Scientist: The target is a SnoaL-like polyketide cyclase from Micromonosporaceae: MNDVEAAARRFIADVWNAQREESAYELVAAGCPGLGGTGPEAALAWHRQRRAAFPDLRYKIVDVLAADGRVAVRWRAAGTQTGPFGPVPPTGRVASFSGATFLRFDSAGRIVDVWHATELFQLLQQLGVEMLPPVTGP

The starting minibinder is: SELEEDKEELRRIGKKIEEVLKQMADVLNNDDEGDSDKLEELAITLVYLMSQYSKLARKIKENQ

Predicted complex (target, then binder):
């Protein structure tokens, strides 16, 4: 069994799905880069933005690869946008979208790096953000 | 008038787009390759502003 894979799955289950934020302090190293800083609070900030927009947000793990202290997770998420998502005001729409999260662990088994990618256009289109052709002329 | 108000709003949105593009360029030109969360935030904002810009520009053109 790969101990870092179990930790990655726990991070998603506890911190993201169950919103047990104290688990981030157990799993994330103080120096782990994140949104607006380092450490557990910075790692939480990425998820909190999504949770604020989609209070019912739920993640499913689709695939996991683990090797050499690194874990790559492919996930699918779904929720109803009842809060603002950046500049996008609440739409009330249901969105289902995919992404990936790469985690790197130190020798003590703590997360020292996190990288996310979200299928952003898929998400925004479902929220009604239209991809219109450019307007030509005056 | 509504038309003149719309034109003013279009200019305002355009300035915001320029500001977002400048911020994206700053992030990409720094050595901090790990700030993908910031780029994602900027990309969401950019796509939203471009959508609003295109809708308003079309409205203005239709009202001329």
């Amino acid at each position: 069994m790969n101990d870092v894979e179990a930790a990655a799955r726990r991070f998603i289950a506890d911190v993201w799905n169950a919103q047990r934020e104290e688990s981030a302090y157990e799993l994330v190293a103080a120096g782990c880069p994140g949104l607006g800083g380092t450490g557990p609070e910075a790692a939480l900030a990425w998820h909190r933005q999504r949770r604020a927009a989609f209070p019912d947000l739920r993640y499913k793990i689709v695939d996991v690869l683990a090797a050499d202290g690194r874990v790559a997770v492919r996930w699918r998420a779904a929720g109803t946008q009842t809060g603002p998502f950046g500049p996008v005001p609440p739409t009330g729409r249901v969105a289902s979208f995919s992404g990936a999260t790469f985690l790197r662990f130190d020798s003590a088994g703590r997360i020292v790096d996190v990288w996310h990618a979200t299928e952003l256009f898929q998400l925004l289109q479902q929220l009604g953000v239209e991809m219109l052709p450019p307007v030509t002329g005056p | 008038s509504e038309l003149e108000e719309d034109k003013e709003e279009l200019r305002r949105i355009g300035k915001k787009i320029e500001e977002v593009l400048k911020q994206m360029a700053d992030v990409l030109n720094n050595d901090d390759e790990g700030d993908s969360d910031k780029l994602e935030e900027l990309a969401i904002t950019l796509v939203y502003l471009m959508s609003q810009y295109s809708k308003l520009a079309r409205k203005i053109k239709e009202n001329q």

Colleague: All structures and outcomes here are computed predictions, untested by experiment.

Scientist: What does R58A/K61Y do in the binder's second helix?

Colleague: Neither residue has known partners, since the starting binder has no reliable placement. Predicted binding is essentially unchanged, and the placement stays uncertain.

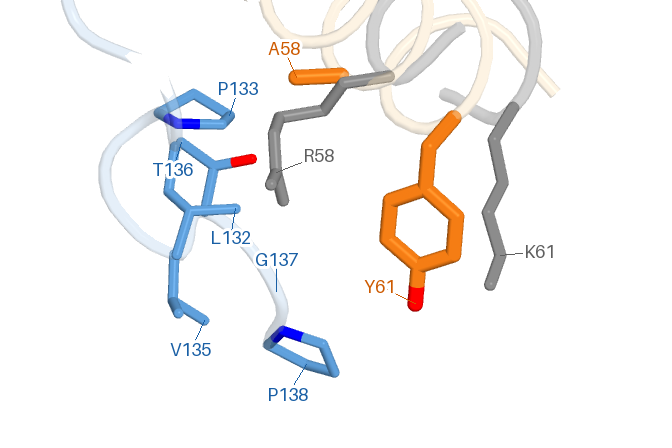
R58A/K61Y is shown near target P133 and P138, with old side chains gray, new ones orange and target residues blue. These views use one predicted model apiece and draw its polar contacts as dashes; the text goes by what most predictions agree on, which may be fewer bonds.

Scientist: And S36E/S51E/S54T/Q64R, along that helix and its tail?

Colleague: This mutant ranks lower. With neither version docked convincingly, contacts cannot explain why.

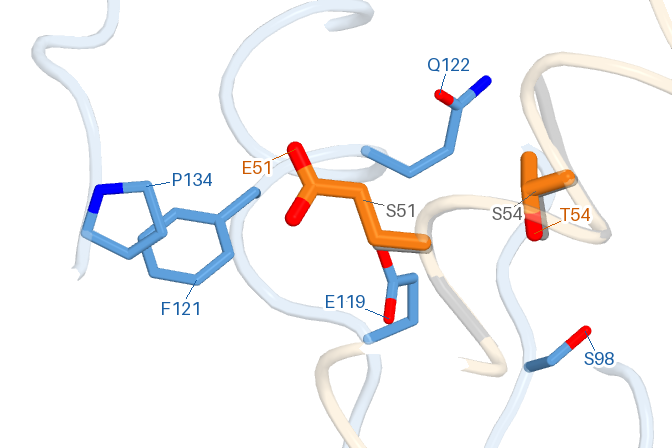
S51E/S54T appears near target E119 and F121, with the old binder overlaid on the new pose.

Scientist: What about E41Q/A43Q, also in the second helix?

Colleague: It is predicted to improve binding and becomes the running best. Q41 grazes target L35 and Q49, and Q43 grazes L120. These light contacts may help settle the helix.

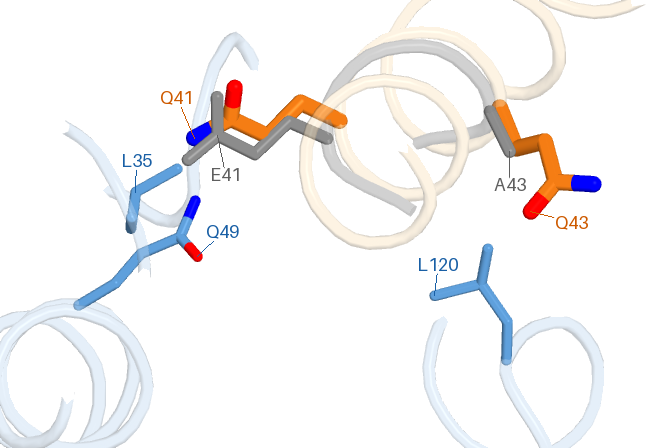
E41Q/A43Q is shown with target L35, Q49 and L120.

Scientist: Building on that, E8A/G34N/S36N/V47H?

Colleague: First-helix E8 and loop G34 lack stable contacts, while S36 brushes target W115 and V47 rests against F121, L124 and M131. Predicted binding is stronger, so all four carry forward. N36 packs against target W115 and hydrogen-bonds to the H116 backbone, plausibly anchoring the helix's start. H47 retains target L124 and M131, and Q43 settles against L120.

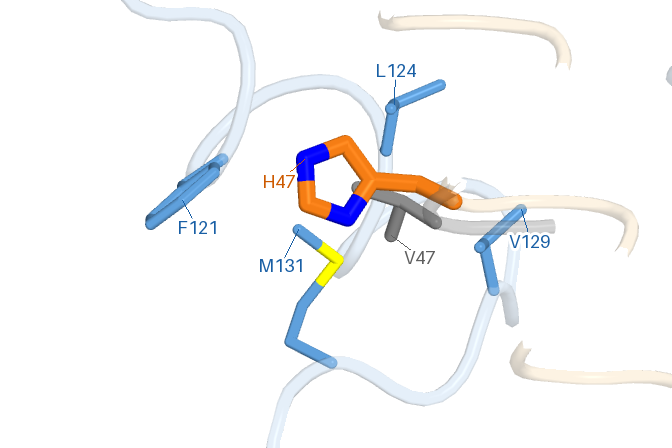
V47H is shown among target F121, L124 and M131.

Scientist: How does E33P/E62R fare?

Colleague: Neither glutamate steadily engages the target. The mutant ranks about level and is not kept. The new loop proline meets the target's own P33, without evident net benefit.

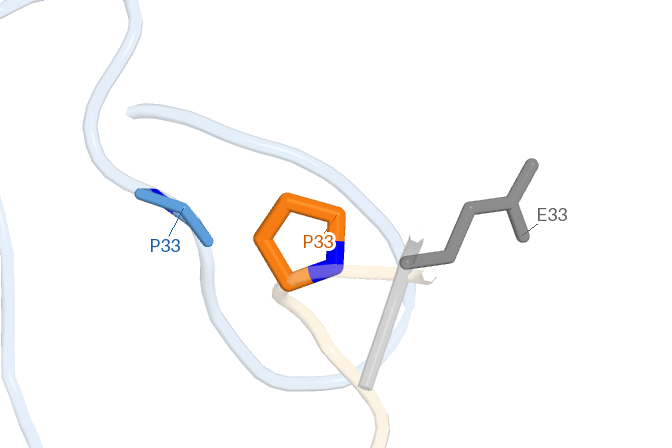
E33P appears beside target P33, with the old binder overlaid on the new pose.

Scientist: And A8V/Q41P/H47A/S54A?

Colleague: A8 has no steady partner. Q41 lies against target L35, H47 against L124 and M131, and S54 skims E130. Predicted binding is weaker. Although A54 gains target P133, position 41 loses L35, position 47 loses L124, and D37 loses its packing against W46. Proline may distort the helix, and A47 probably leaves a gap.

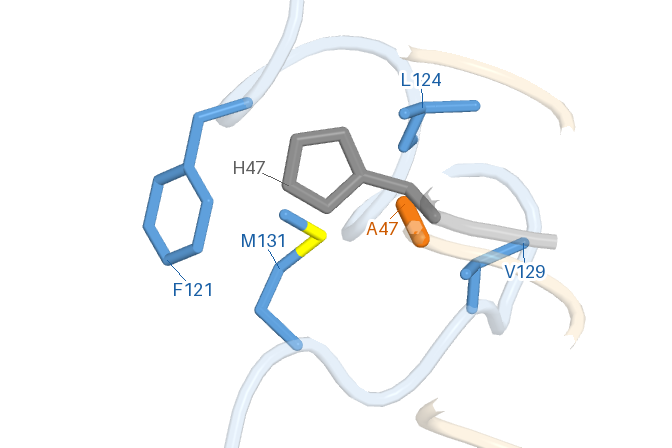
H47A is shown with target L124 and M131.

Scientist: What of L21K/D26A/S54A?

Colleague: First-helix L21 and D26 make no lasting target contact, and S54 only skims target E130. This ranks higher and becomes the running best. Contacts at these positions stay the same and leave the gain unexplained.

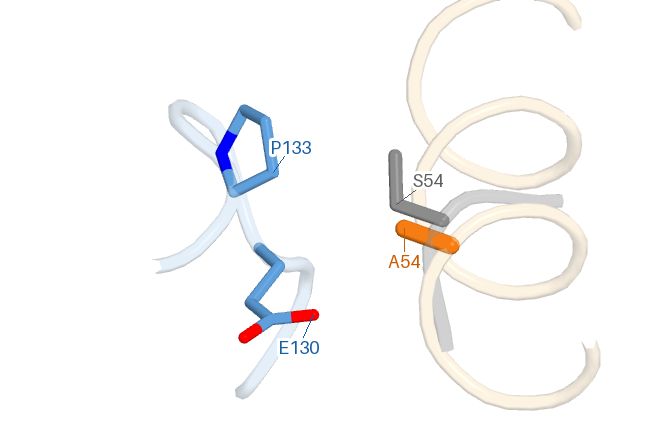
S54A is shown near target E130 and P133.

Scientist: What happens with N34M/D37K/S51F?

Colleague: N34 touches target P33 and G34, and D37 touches L35 and W46. S51 nestles against target V129 and E130, hydrogen-bonding to the latter's backbone. Predicted binding is greatly reduced, and the binder has no dependable placement. Reversing the charge at 37 or crowding the serine's site could be responsible.

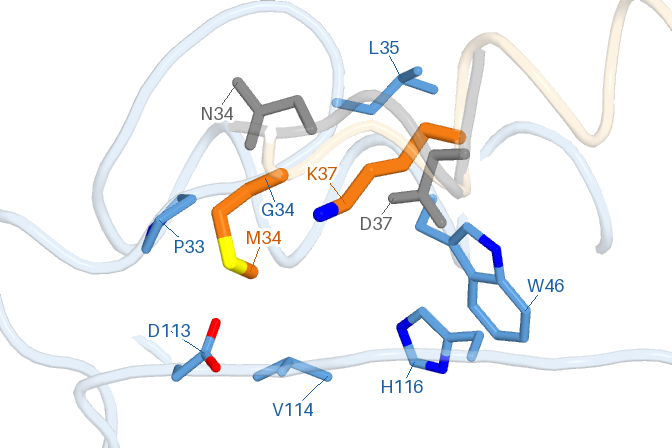
N34M/D37K is shown near target P33, L35 and W46.

Scientist: And I44V/R58V?

Colleague: I44 sits against target F85 and L120, and R58 forms a salt bridge with E130. The pair is expected to reduce affinity sharply. V44 keeps both partners, but V58 merely brushes target P133 and P134, while A54 gains P133. The lost bridge is a likely cause, though the smaller side chain at 44 may contribute.

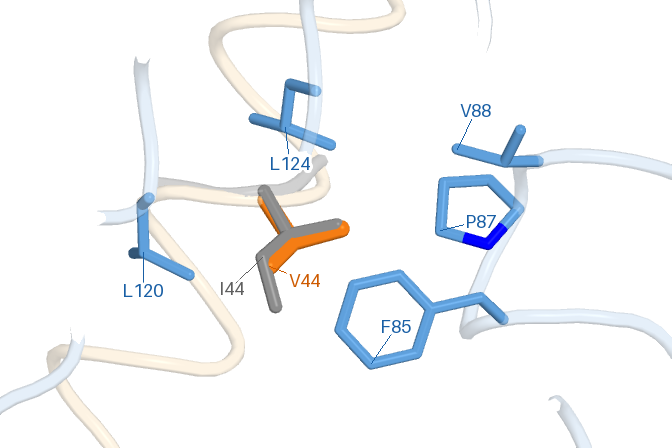
I44V is shown with target F85 and L120.

Scientist: How about K22A/E33A/H47L?

Colleague: Only H47 has steady partners, target L124 and M131. The mutant ranks lower. Leucine touches the same pair, so the contacts offer no explanation.

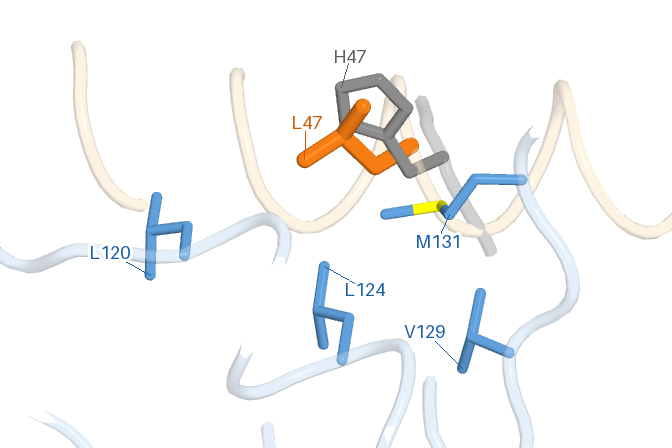
H47L is shown beside target L124 and M131.

Scientist: What does E40G/S51R do?

Colleague: E40 forms a salt bridge with target R50 and hydrogen bonds with W46 and T118, while S51 holds the E130 backbone. Predicted binding is far weaker, with no trustworthy docking. Glycine cannot supply that polar network, and arginine may be too bulky at 51.

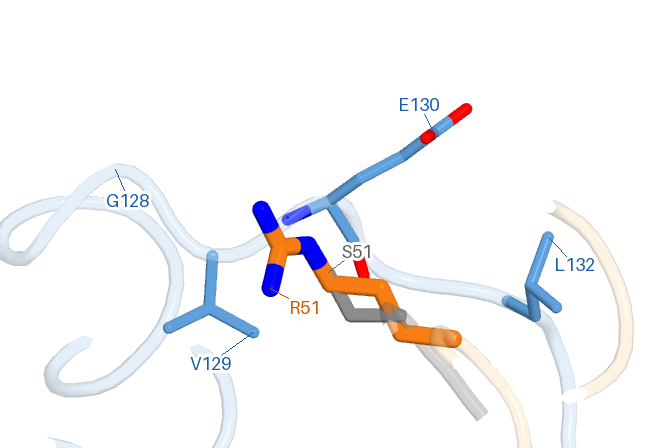
S51R is shown near target V129 and E130.

Scientist: And E40A/H47Y/Y48F?

Colleague: E40 and H47 have the partners just described, and Y48 lies across target P87, V88 and P89. This ranks far lower, and its placement becomes uncertain. Losing the carboxylate is again a suspect, but the larger ring at 47 or the missing hydroxyl at 48 could matter too.

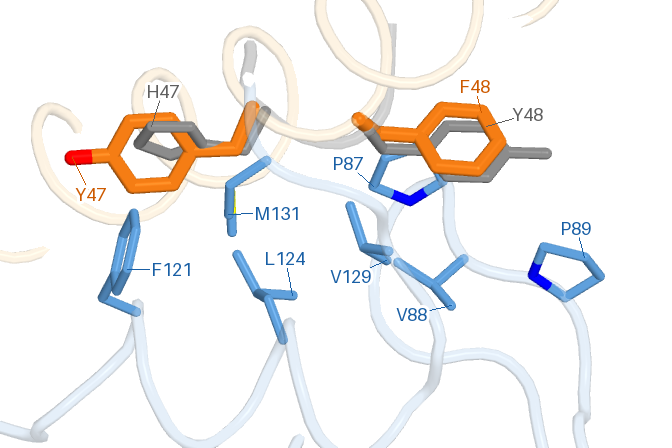
H47Y/Y48F is shown with target P87, V88, P89 and M131.

Scientist: What about R12K/V20T/E33P?

Colleague: None of the old residues, in the first helix and loop, holds the target steadily. Predicted binding is improved, and all three changes stay. Binder P33 takes over packing against target P33 from N34, which gains hydrogen bonds to the target backbone at L35 and G36. E40 loses its bond to target W46. Proline may shape the loop favorably, although it brought no gain alongside E62R, so context seems to matter.

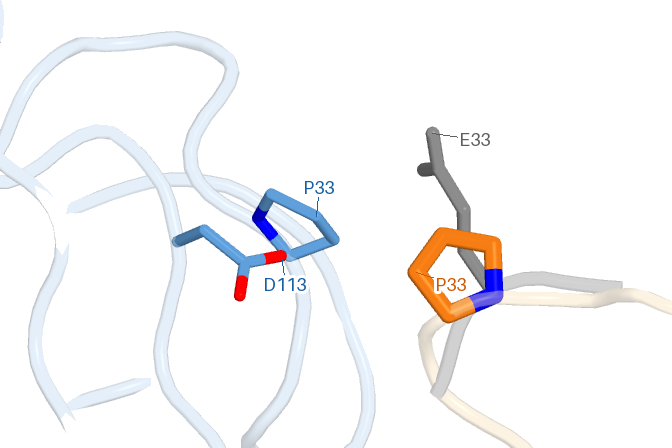
E33P is shown with target P33 and D113.

Scientist: Then P33V/N34E/A54G?

Colleague: Binder P33 meets target P33, N34 hydrogen-bonds along the target backbone from G34 to G37, and A54 grazes E130. These changes are predicted to impair binding. E34 only packs against target P33, V33 makes glancing contacts, and G54 has no steady ones. Glutamate lacks asparagine's side-chain hydrogen-bond donor, which probably loosens the loop's grip.

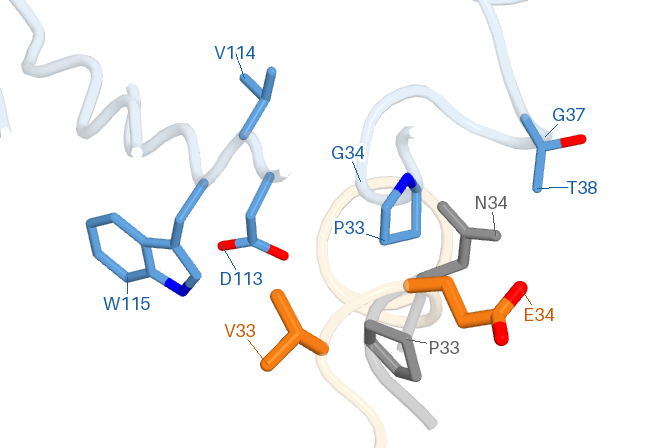
P33V/N34E is shown near target P33, G34 and G37.

Scientist: How does E40M/I44M do?

Colleague: E40 bonds to target R50 and T118, and I44 contacts F85 and L120. Predicted binding is much weaker. M40 packs against target T118 and L120, and M44 adds P87 and L124, but the polar bonds at 40 vanish and N34's backbone bonding thins. Extra hydrophobic contact apparently cannot replace them.

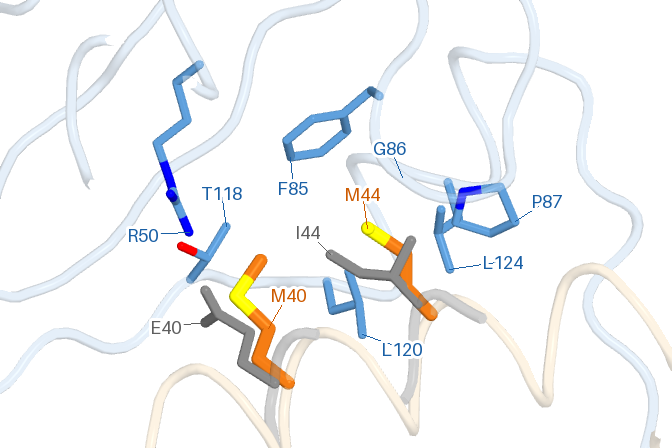
E40M/I44M is shown with target R50, F85, T118 and L120.

Scientist: And P33S/Y48M/M50Q/K55E?

Colleague: Binder P33 and Y48 rest on the target's loops at P33 and P87 to P89, while M50 and K55 lightly touch target L132 and E130, respectively. The mutant ranks much lower and cannot be placed reliably. Aromatic rings stack well on prolines, so losing Y48 is one plausible cause.

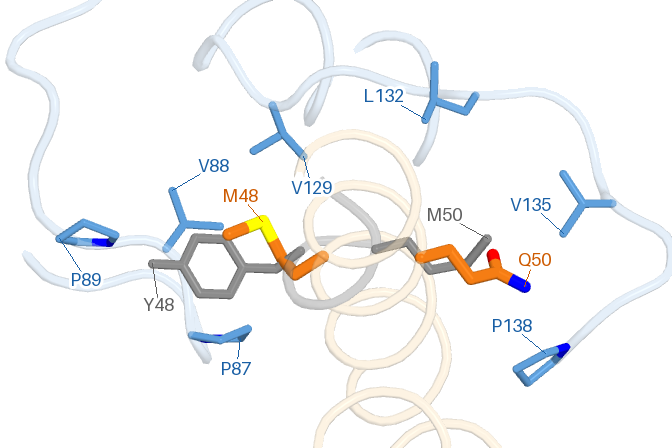
Y48M/M50Q is shown near target P87, P89 and L132.

Scientist: What comes of D35A/M50R?

Colleague: D35 has no stable partner, and M50 just reaches target L132. The pair is expected to enhance affinity and is kept. Binder R50 hydrogen-bonds to target T136 and the L132 and P133 backbone, and packs against L132, P134 and P138. Binder I17 and Y53 also gain target P138. Arginine's length and hydrogen-bond donors probably help gather the target's tail.

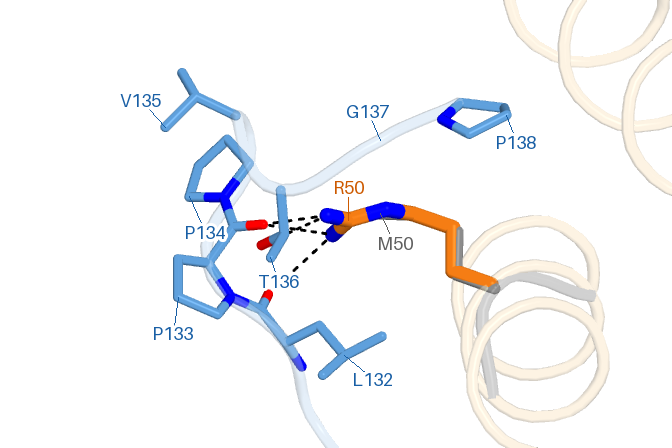
M50R is shown with target residues L132 through P138.

Scientist: And D37L/E40Y/Y53G?

Colleague: D37 touches target L35 and hydrogen-bonds to W46, E40 bonds to target R50 and T118, and Y53 meets P138. Predicted binding is reduced. L37 and Y40 both pack around target W46 but lack the polar bonds. G53 and I17 lose target P138, and binder R50 loses P134 and T136. Both the polar site and the hold on the tail seem to suffer.

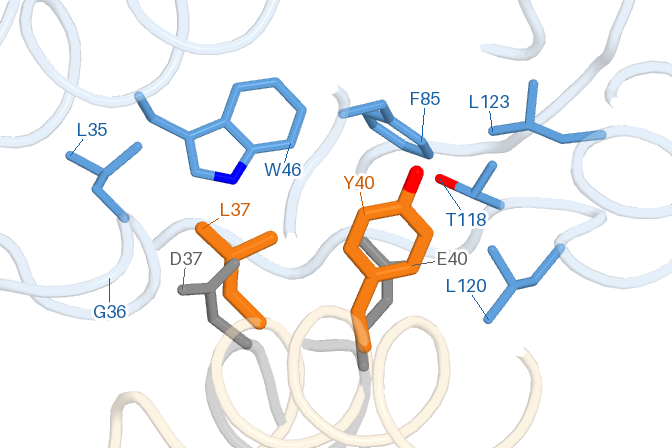
D37L/E40Y is shown with target L35, W46 and T118.

Scientist: Which design is best overall?

Colleague: The one that added D35A/M50R. It ranks far above the start and has a confidently predicted interface: SELEEDKAELRKIGKKIEETKKQMAAVLNNDDPNANDKLEQLQITLHYLRSQYAKLARKIKENQ

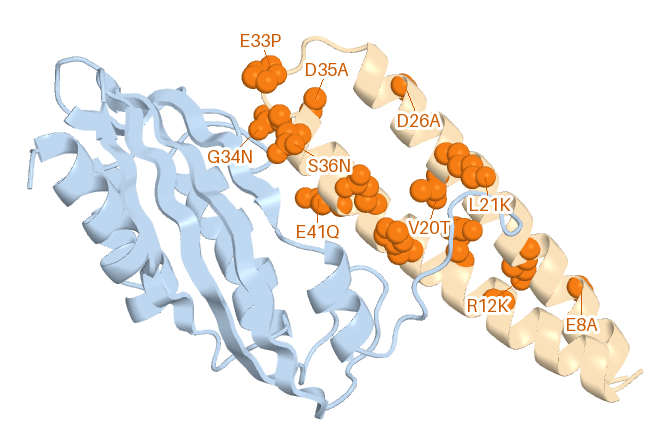
The final complex shows the target in pale blue and the binder in pale orange, with side chains that differ from the start as orange spheres.

Scientist: What does this target want from a binder?

Colleague: The changes came in groups, so individual roles are inferred. The predictions favor a second helix with polar anchors around a hydrophobic middle. At one end, binder E40 pairs with target R50 and T118, D37 with W46, and N36 with W115 and H116. Just before them, proline at 33 and asparagine at 34 fit the target's glycine-rich loop.

In the middle, they favor isoleucine at 44 for target F85 and L120, histidine at 47 for L124 and M131, and tyrosine at 48 for P87 to P89. Further along, arginine at 50 holds the target's tail, while a small serine at 51 and arginine at 58 engage target E130.

The predictions argue against trading these polar anchors for hydrophobic side chains, especially at 40, and against bulk at 51 or proline within the binding helix.